Side-chain swaps in a nanobody against a peptidyl-prolyl isomerase

The starting design was a nanobody of 120 residues, modelled with its CDR3 loop lying across a eukaryotic peptidyl-prolyl cis-trans isomerase and its CDR2 resting against neighbouring target loops.

Target sequence: MAGIPPDNWRPSAVTLDTSMGPITVELYWEHAPLTCRNFAELSRRGYYNGTKFHRIIKDFMVQGGDPTGTGRGGGSIYDGKHFADELHPELKFTGAGILAMANAGPDTNGSQFFLTLAPSQWLDAKHTIFGRVCQGLGTLNRLGMVETDSQDRPLDEVKILRANPQG

Starting nanobody: QVQLQESGGGLVQPGGSLRLSCAASGSTSIISSLGWYRQAPGKQREQVATINMFGLARYADSVKGRFTISRDNAKNTVYLQMNSLKPEDTAVYYCNARLKVPSYYDTGSWGQGTQVTVSS

Computed backbone of the complex, before any changes:
Amino acid sequence: MAGIPPDNWRPSAVTLDTSMGPITVELYWEHAPLTCRNFAELSRRGYYNGTKFHRIIKDFMVQGGDPTGTGRGGGSIYDGKHFADELHPELKFTGAGILAMANAGPDTNGSQFFLTLAPSQWLDAKHTIFGRVCQGLGTLNRLGMVETDSQDRPLDEVKILRANPQG
Amino acid sequence: QVQLQESGGGLVQPGGSLRLSCAASGSTSIISSLGWYRQAPGKQREQVATINMFGLARYADSVKGRFTISRDNAKNTVYLQMNSLKPEDTAVYYCNARLKVPSYYDTGSWGQGTQVTVSS
């Protein structure tokens, strides 16, 4: 059932089994323990199963993790509420494959996350970075090339089939 | 923060033309696309035309061949050339900027709108 998992349950990675293939992200537990716990536990619960990458901006990022698919939804394991940012000066948006939380300003993390396709340094210190792609960067690149409409929504749905914590 | 200012609306007879302008200011380097939307009384806001940072334009079927969106990057301005105007084009026209910010839905900036009225 929905509860906060034990502090010692810290899977090192999550594999996103997407409709375009797997992407494995490693988690930065030392930098972002609250964020990693939320992402890993939502993954274990199947919260991300069937969710789509609802917003893809070529040469910038892919964004997902909203069970409603609207871009406005999603909640955390922390009573469904927003939770605090975990920002660190040593973690910057220097390249592709960085895993970070989408938000609506400071301390508004829920379930939505994004993976970068390119350096995005205007986001430094504004979004919690909590991991990186360690396998499947080619799959991420193909995901970032799908056709989208004028609102950056994929014309053909691309989605997470399962998200599986590992390690 | 991005701010948008529309201009160029007005009253025009059927078959006439108008050119709308939308000047963007503020953090314009994070704009991923600019567009024009319109809303007639009692109707939902609908997309008219968009242009992304790579110059790719998209149009609603109802305006294809009559409207042209373009941008002047040096002036951070987007234009909508509206030709062969019909009474059905009567609406408030809004400029919209979509931003390179991984935020929750509705992260874009909107102008206050400019009225276009097509009537004899």
């Amino acid at each position: 059932m929905a509860g906060i998992p034990p502090d010692n349950w810290r899977p090192s990675a999550v594999t996103l089994d997407t409709s375009m293939g797997p992407i494995t992200v490693e988690l930065y537990w030392e930098h972002a323990p609250l964020t990693c716990r939320n992402f890993a536990e939502l993954s274990r619960r199947g919260y991300y199963n069937g969710t789509k990458f609802h917003r893809i901006i070529k040469d910038f990022m892919v964004q997902g993790g909203d069970p409603t698919g609207t871009g406005r939804g999603g909640g955390s394991i922390y009573d469904g509420k927003h939770f605090a940012d975990e920002l660190h000066p040593e973690l910057k948006f220097t390249g592709a494959g960085i895993l970070a939380m989408a938000n609506a300003g400071p301390d508004t993390n829920g379930s939505q996350f994004f993976l970068t396709l390119a350096p995005s340094q205007w986001l430094d210190a504004k979004h919690t970075i909590f991991g990186r792609v360690c396998q499947g960067l080619g799959t991420l690149n193909r995901l970032g090339m799908v056709e989208t409409d004028s609102q950056d929504r994929p014309l053909d749905e691309v989605k997470i089939l399962r998200a599986n914590p590992q390690g | 923060q991005v701010q948008l200012q529309e201009s160029g609306g007005g009253l025009v007879q059927p078959g006439g033309s108008l050119r709308l302008s939308c000047a963007a200011s503020g953090s314009t380097s994070i704009i991923s696309s600019l567009g024009w939307y319109r809303q007639a009384p009692g109707k939902q806001r609908e997309q008219v035309a968009t242009i992304n940072m790579f110059g790719l334009a998209r149009y609603a079927d109802s305006v294809k061949g009559r409207f042209t969106i373009s941008r002047d990057n040096a002036k951070n301005t987007v234009y909508l050339q509206m030709n062969s105007l019909k009474p059905e084009d009567t609406a408030v026209y809004y400029c919209n900027a979509r931003l390179k910010v991984p935020s929750y839905y509705d992260t874009g900036s909107w102008g206050q709108g400019t009225q276009v009225t097509v009537s004899s």

All structures and outcomes described here were predicted by computer, and none was measured in an assay. Residues are numbered sequentially along each chain, without an antibody numbering scheme.

In CDR3, the backbone of L99 and V101 hydrogen-bonded to target R55, P102 sat among target F60, F114, L123 and H127, and Y104 lay along target A102 to A104. Further out, binder I30 touched target W122, and the framework residue Q47 hydrogen-bonded to target S150. Each variant was made from the best design so far, the incumbent, and compared with it.

The first variant was R98I/V101G/Y104R. R98 had formed a salt bridge with target D152, V101 had bonded to target R55, and Y104 had hydrogen-bonded to the backbone of target N103, T108 and G110. For this variant, the predicted strength of binding shrank sharply. It could not be placed reliably on the target, so its contacts were unknown. The lost charge pair, a more flexible loop and the missing tyrosine could each have contributed.

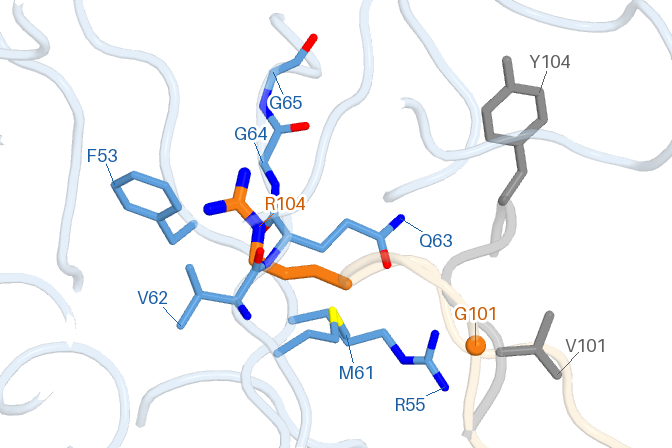
Y104R and V101G laid onto the earlier design's pose near target R55, M61 and Q63, with old side chains gray, new ones orange and target residues blue. Each close-up shows one of several predicted models, with close polar atoms joined by dashes; the discussion ignores those that don't recur across predictions.

K100L replaced a lysine that lay against target F60 and W122 and hydrogen-bonded to the latter through its backbone. The swap made predicted binding no different, and the starting design remained the incumbent. Leucine kept these contacts and also reached target I57. The site seemed to use the hydrocarbon part of lysine, with little need for its charge.

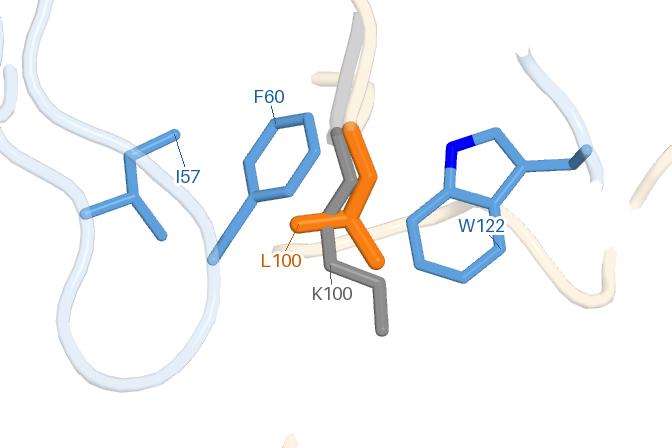
K100L beside target I57, F60 and W122.

L56K changed a CDR2 leucine that had no steady contact with the target. This variant was predicted to bind better and became the incumbent. The lysine formed a salt bridge with target E147, and the gain probably came from giving an unused position a charge complementary to that nearby acid.

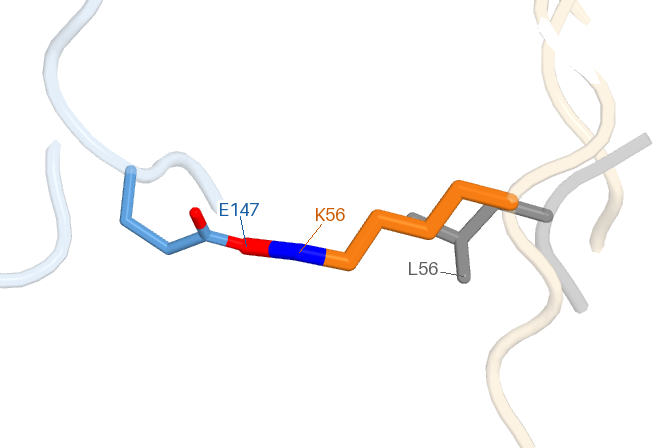
L56K beside target E147.

K100L was then tried with K56 in place, again replacing the lysine against target F60 and W122. The computed strength of binding persisted, and the swap was not retained. Leucine once more added a contact with target I57, which suggested that this extra nonpolar contact was worth little by itself.

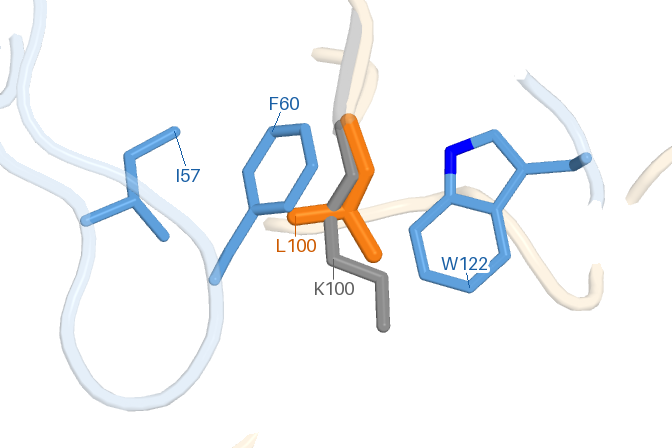
K100L with target I57, F60 and W122 around it.

In I30V/P102A/Y104F, the swaps fell on the isoleucine touching target W122, the proline in the largely hydrophobic pocket, and the tyrosine bonded to the backbone of target A102, T108 and G110. Together they made predicted binding much weaker. V30 still touched target W122, but the alanine kept only F114 of the target's pocket side chains. F104 retained the ring contacts while losing those tyrosine bonds, and binder S103 lost its bond to target N103. An underfilled pocket and the missing hydroxyl were both plausible causes.

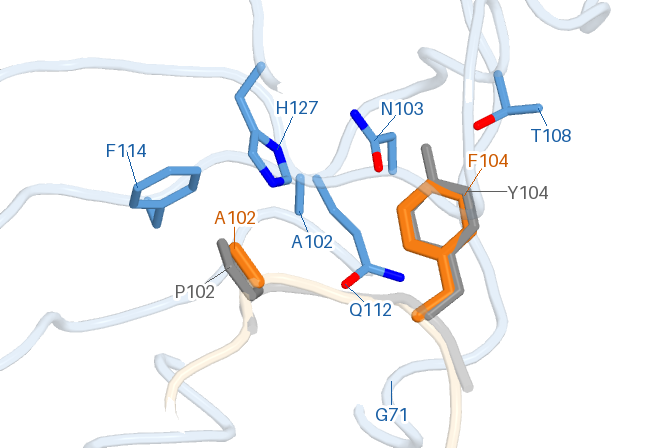
Y104F and P102A near target A102, N103, T108, Q112, F114 and H127.

K56R/R98W/P102A altered the residues paired with target E147 and D152, along with the pocket proline. The variant was dropped, as it was expected to bind far worse. No dependable arrangement of the complex emerged. Arginine preserved the charge at position 56, so suspicion fell more on the bulky, uncharged tryptophan and the small alanine, though neither was tested alone.

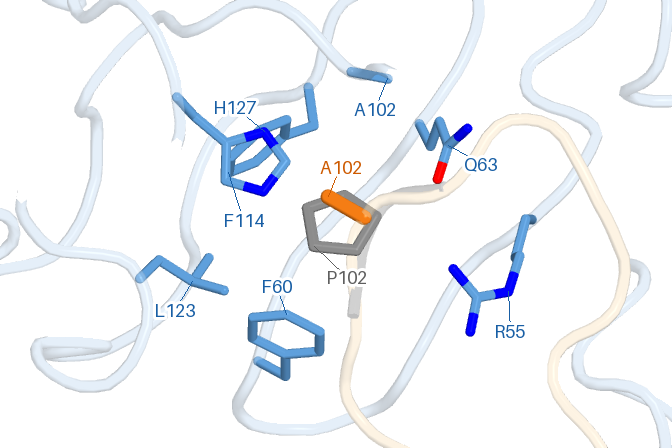
P102A among target R55, F60, Q63, F114, L123 and H127.

Next came S32T/F54P/Y104I. S32 had touched target I57, F54 had rested on target K58 and D59, and Y104 had occupied its site beside target A102 to A104. The modelled strength of binding shrank. T32 kept its contact, but P54 had no steady partner, and I104 held its place without the tyrosine's side-chain hydrogen bonds. Binder S103 again lost its bond to target N103. The removal of either aromatic residue might have explained the decline.

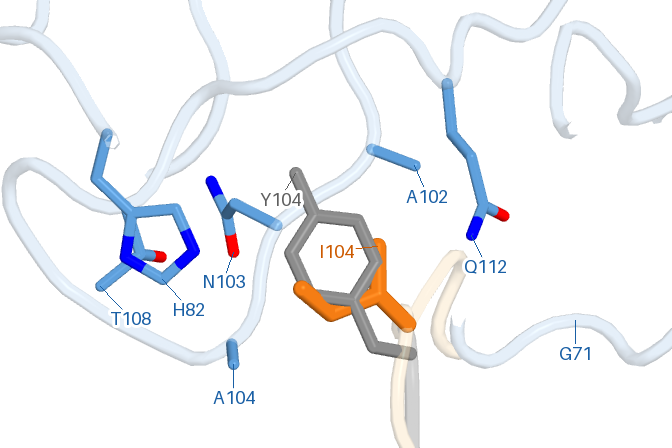
Y104I near target H82, A102, N103, A104, T108 and Q112.

R98N/K100E/S103N replaced the arginine against target Q151 and D152, the lysine against target F60 and W122, and the serine bonded to target Q63 and N103. These swaps made predicted binding far weaker. N98 offered target D152 a hydrogen bond in place of a salt bridge, E100 kept the lysine's contacts, and the asparagine at binder position 103 held only the backbone bond to target Q63. Binder F54, R58 and Y105 also lost contacts. Making CDR3 markedly more negative may have unsettled the wider interface.

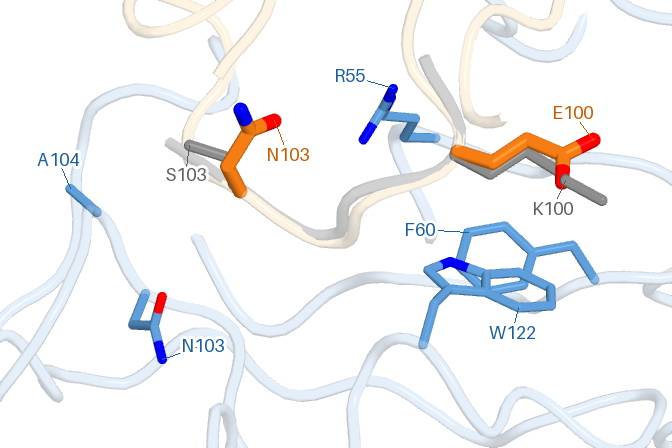
S103N and K100E near target R55, F60, N103, A104 and W122.

R58F/K100L/V101I combined the leucine swap beside target F60 and W122 with two others. R58 had formed a salt bridge with target E147, bonded to the backbone of target T148 and touched target D149, while V101 had bonded to target R55. Predicted to bind better, this variant became the incumbent with all three swaps. F58 lay against target D149 and S150, L100 reached target I57, and I101 kept the backbone bond, although binder S103 lost its bond to target N103. Since K100L alone had been neutral, the gain probably involved one of the other swaps or the combination. With K56 available to pair with target E147, the arginine may have been dispensable.

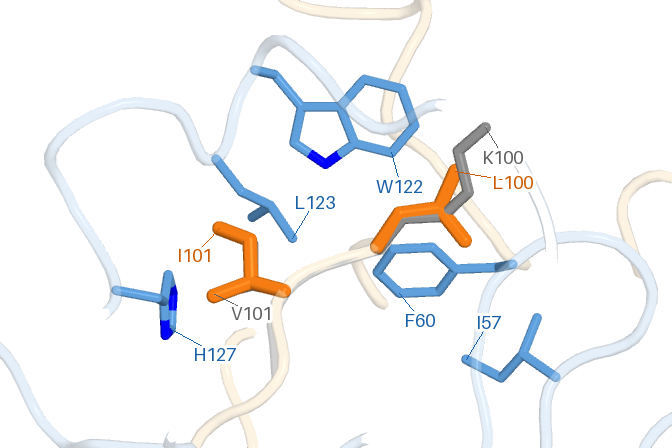
K100L and V101I near target I57, F60, W122, L123 and H127.

F54H/T107N changed the phenylalanine on target K58 and D59 and a CDR3 threonine without a steady partner. The predicted strength of binding grew, and both swaps passed into the incumbent. H54 preserved the packing and added a hydrogen bond to target D59, whereas N107 only grazed target R55; binder Y104 lost a contact with target H82. A polar ring beside an acidic residue was the likelier explanation, although the two swaps were not separated.

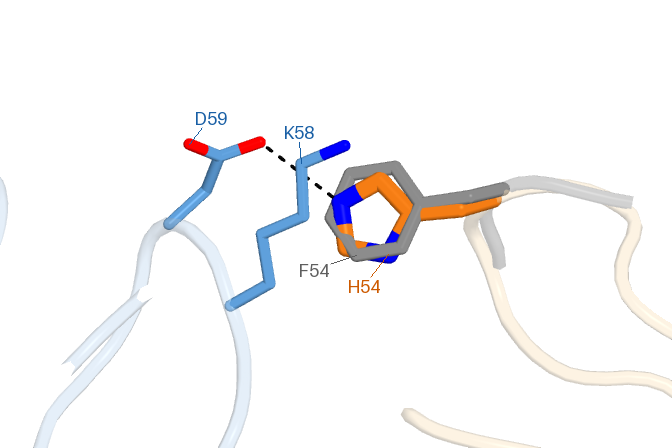
F54H beside target K58 and D59.

M53Y replaced a CDR2 methionine that scarcely reached target K58. It made computed binding no different and was set aside. The tyrosine lay against target I57, and both it and binder H54 bonded to the backbone of target K58, but binder L100 lost its contact with target I57. The gains and the loss may have offset each other.

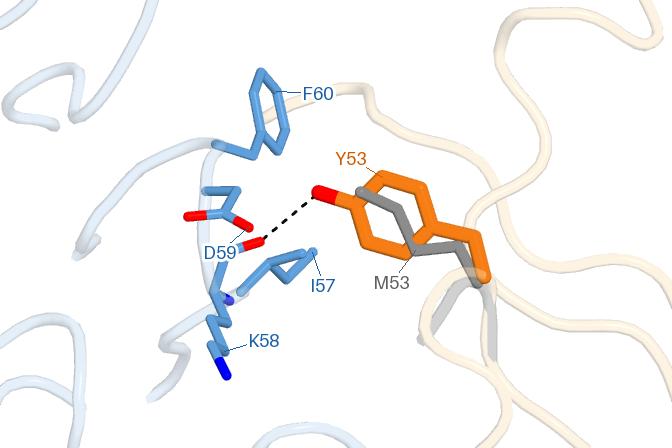
M53Y near target I57, K58, D59 and F60.

L100W/Y104H exchanged the leucine on target I57, F60 and W122 and the tyrosine bonded to target T108 and G110. The variant was dropped, with binding predicted to be far worse. W100 no longer touched target I57, and H104 bonded to the backbone of target A102 instead of T108 and G110. Histidine was probably too short to replace tyrosine, and tryptophan may have been too large for its site.

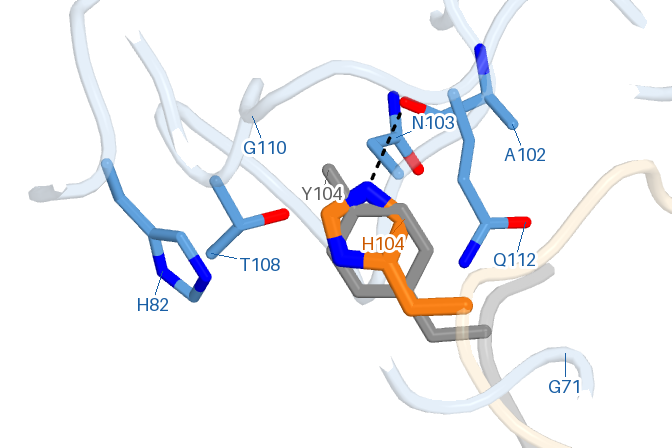
Y104H near target A102, N103, T108, G110 and Q112.

F58S/Y104M/Y105L removed three aromatic rings. F58 had covered target D149 and S150, Y104 had reached target T108 and G110, and Y105 had leaned on target R72. The expected strength of binding shrank. S58 merely brushed target S150, M104 kept most of the packing without the side-chain hydrogen bonds, and L105 touched target A104 instead. Binder H54 also lost its bond to target D59. The decline could have reflected several of these losses together.

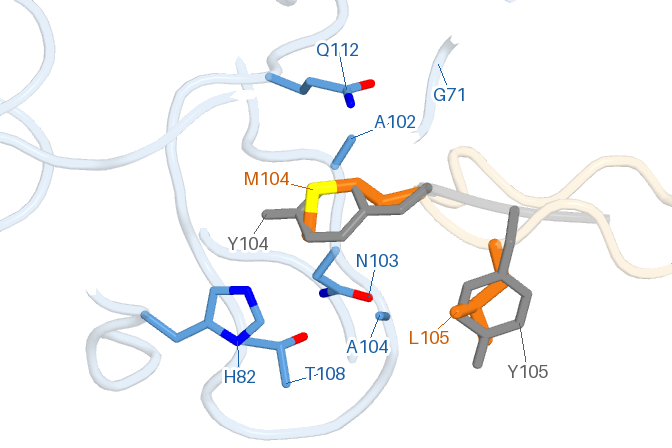
Y104M and Y105L near target A102, N103, A104, T108 and Q112.

K56R/Y105N changed the lysine paired with target E147 and the tyrosine on target R72. The pair left predicted binding about the same, and the incumbent stood. R56 kept the salt bridge and added a bond to the backbone of target T148, N105 touched target A104, and binder Y104 lost its bond to target G110. Unless opposing effects cancelled, position 56 accepted either basic residue and position 105 did not need a ring.

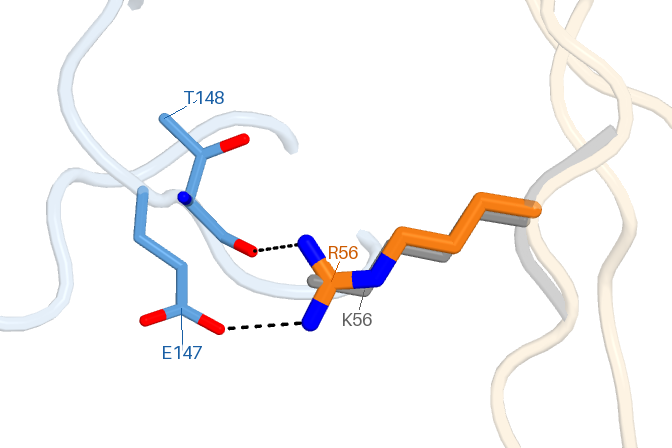
K56R beside target E147 and T148.

H54L/L100F replaced the histidine on target K58 and D59 and the leucine on target I57, F60 and W122. This variant was predicted to bind far worse and was discarded. L54 lost target D59 and hardly reached target K58, while F100 kept all the leucine's partners. Weaker contact at position 54 or crowding at 100 may have contributed, but the contacts did not readily explain so large a fall.

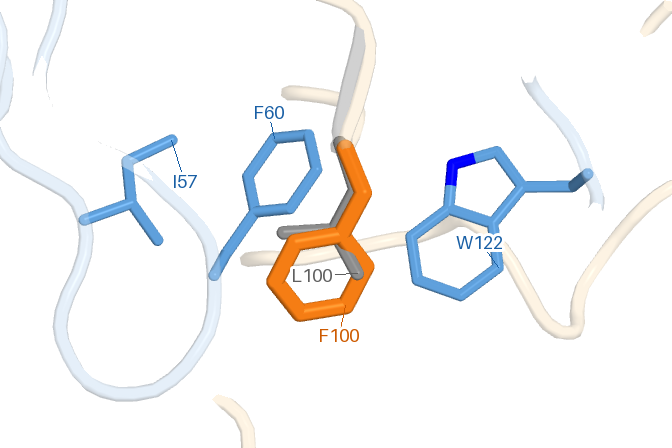
L100F beside target I57, F60 and W122.

The best design overall carried F54H/L56K/R58F/K100L/V101I/T107N. It was predicted to bind far better than the start, and its interface was modelled with confidence.

Final nanobody: QVQLQESGGGLVQPGGSLRLSCAASGSTSIISSLGWYRQAPGKQREQVATINMHGKAFYADSVKGRFTISRDNAKNTVYLQMNSLKPEDTAVYYCNARLLIPSYYDNGSWGQGTQVTVSS

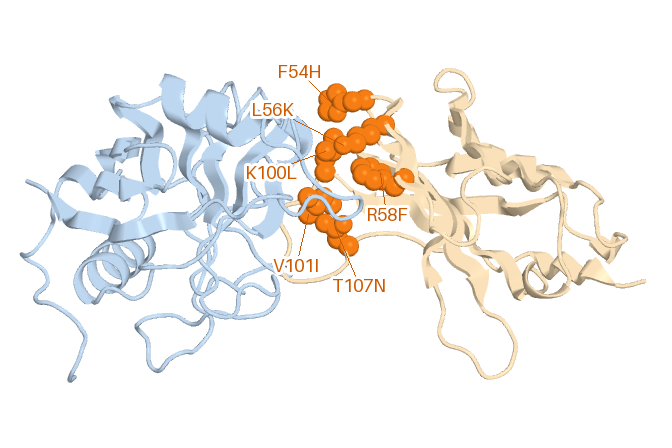
The final complex, with the target pale blue, the binder pale orange and the side chains that differ from the start as orange spheres.

The predictions favored a binder whose CDR3 carried the interface, with proline at 102 filling the pocket of target F60, F114, L123 and H127, and tyrosine at 104 reaching the backbone of target T108 and G110. Arginine was favored at 98 beside target Q151, although it lay near the like charge of target R55 and its salt bridge to target D152 was absent from the final model. Every variant that replaced one of these three residues fared worse, though always in company with other swaps. Position 100 accepted lysine or leucine against target F60 and W122, and position 101 accepted valine or isoleucine.

In CDR2, the clearest predicted preference was for a positive charge at 56 facing target E147, the only gain traced to a single swap. The improved combinations also placed a hydrogen-bonding ring at 54 beside target D59 and phenylalanine at 58 over target D149 and S150, while positions 53 and 105 appeared more tolerant. On the less direct evidence of combined swaps, the predictions favored avoiding a large aromatic or an acid at 100, glycine at 101, proline or leucine at 54, and the loss of binder R98, P102 or Y104.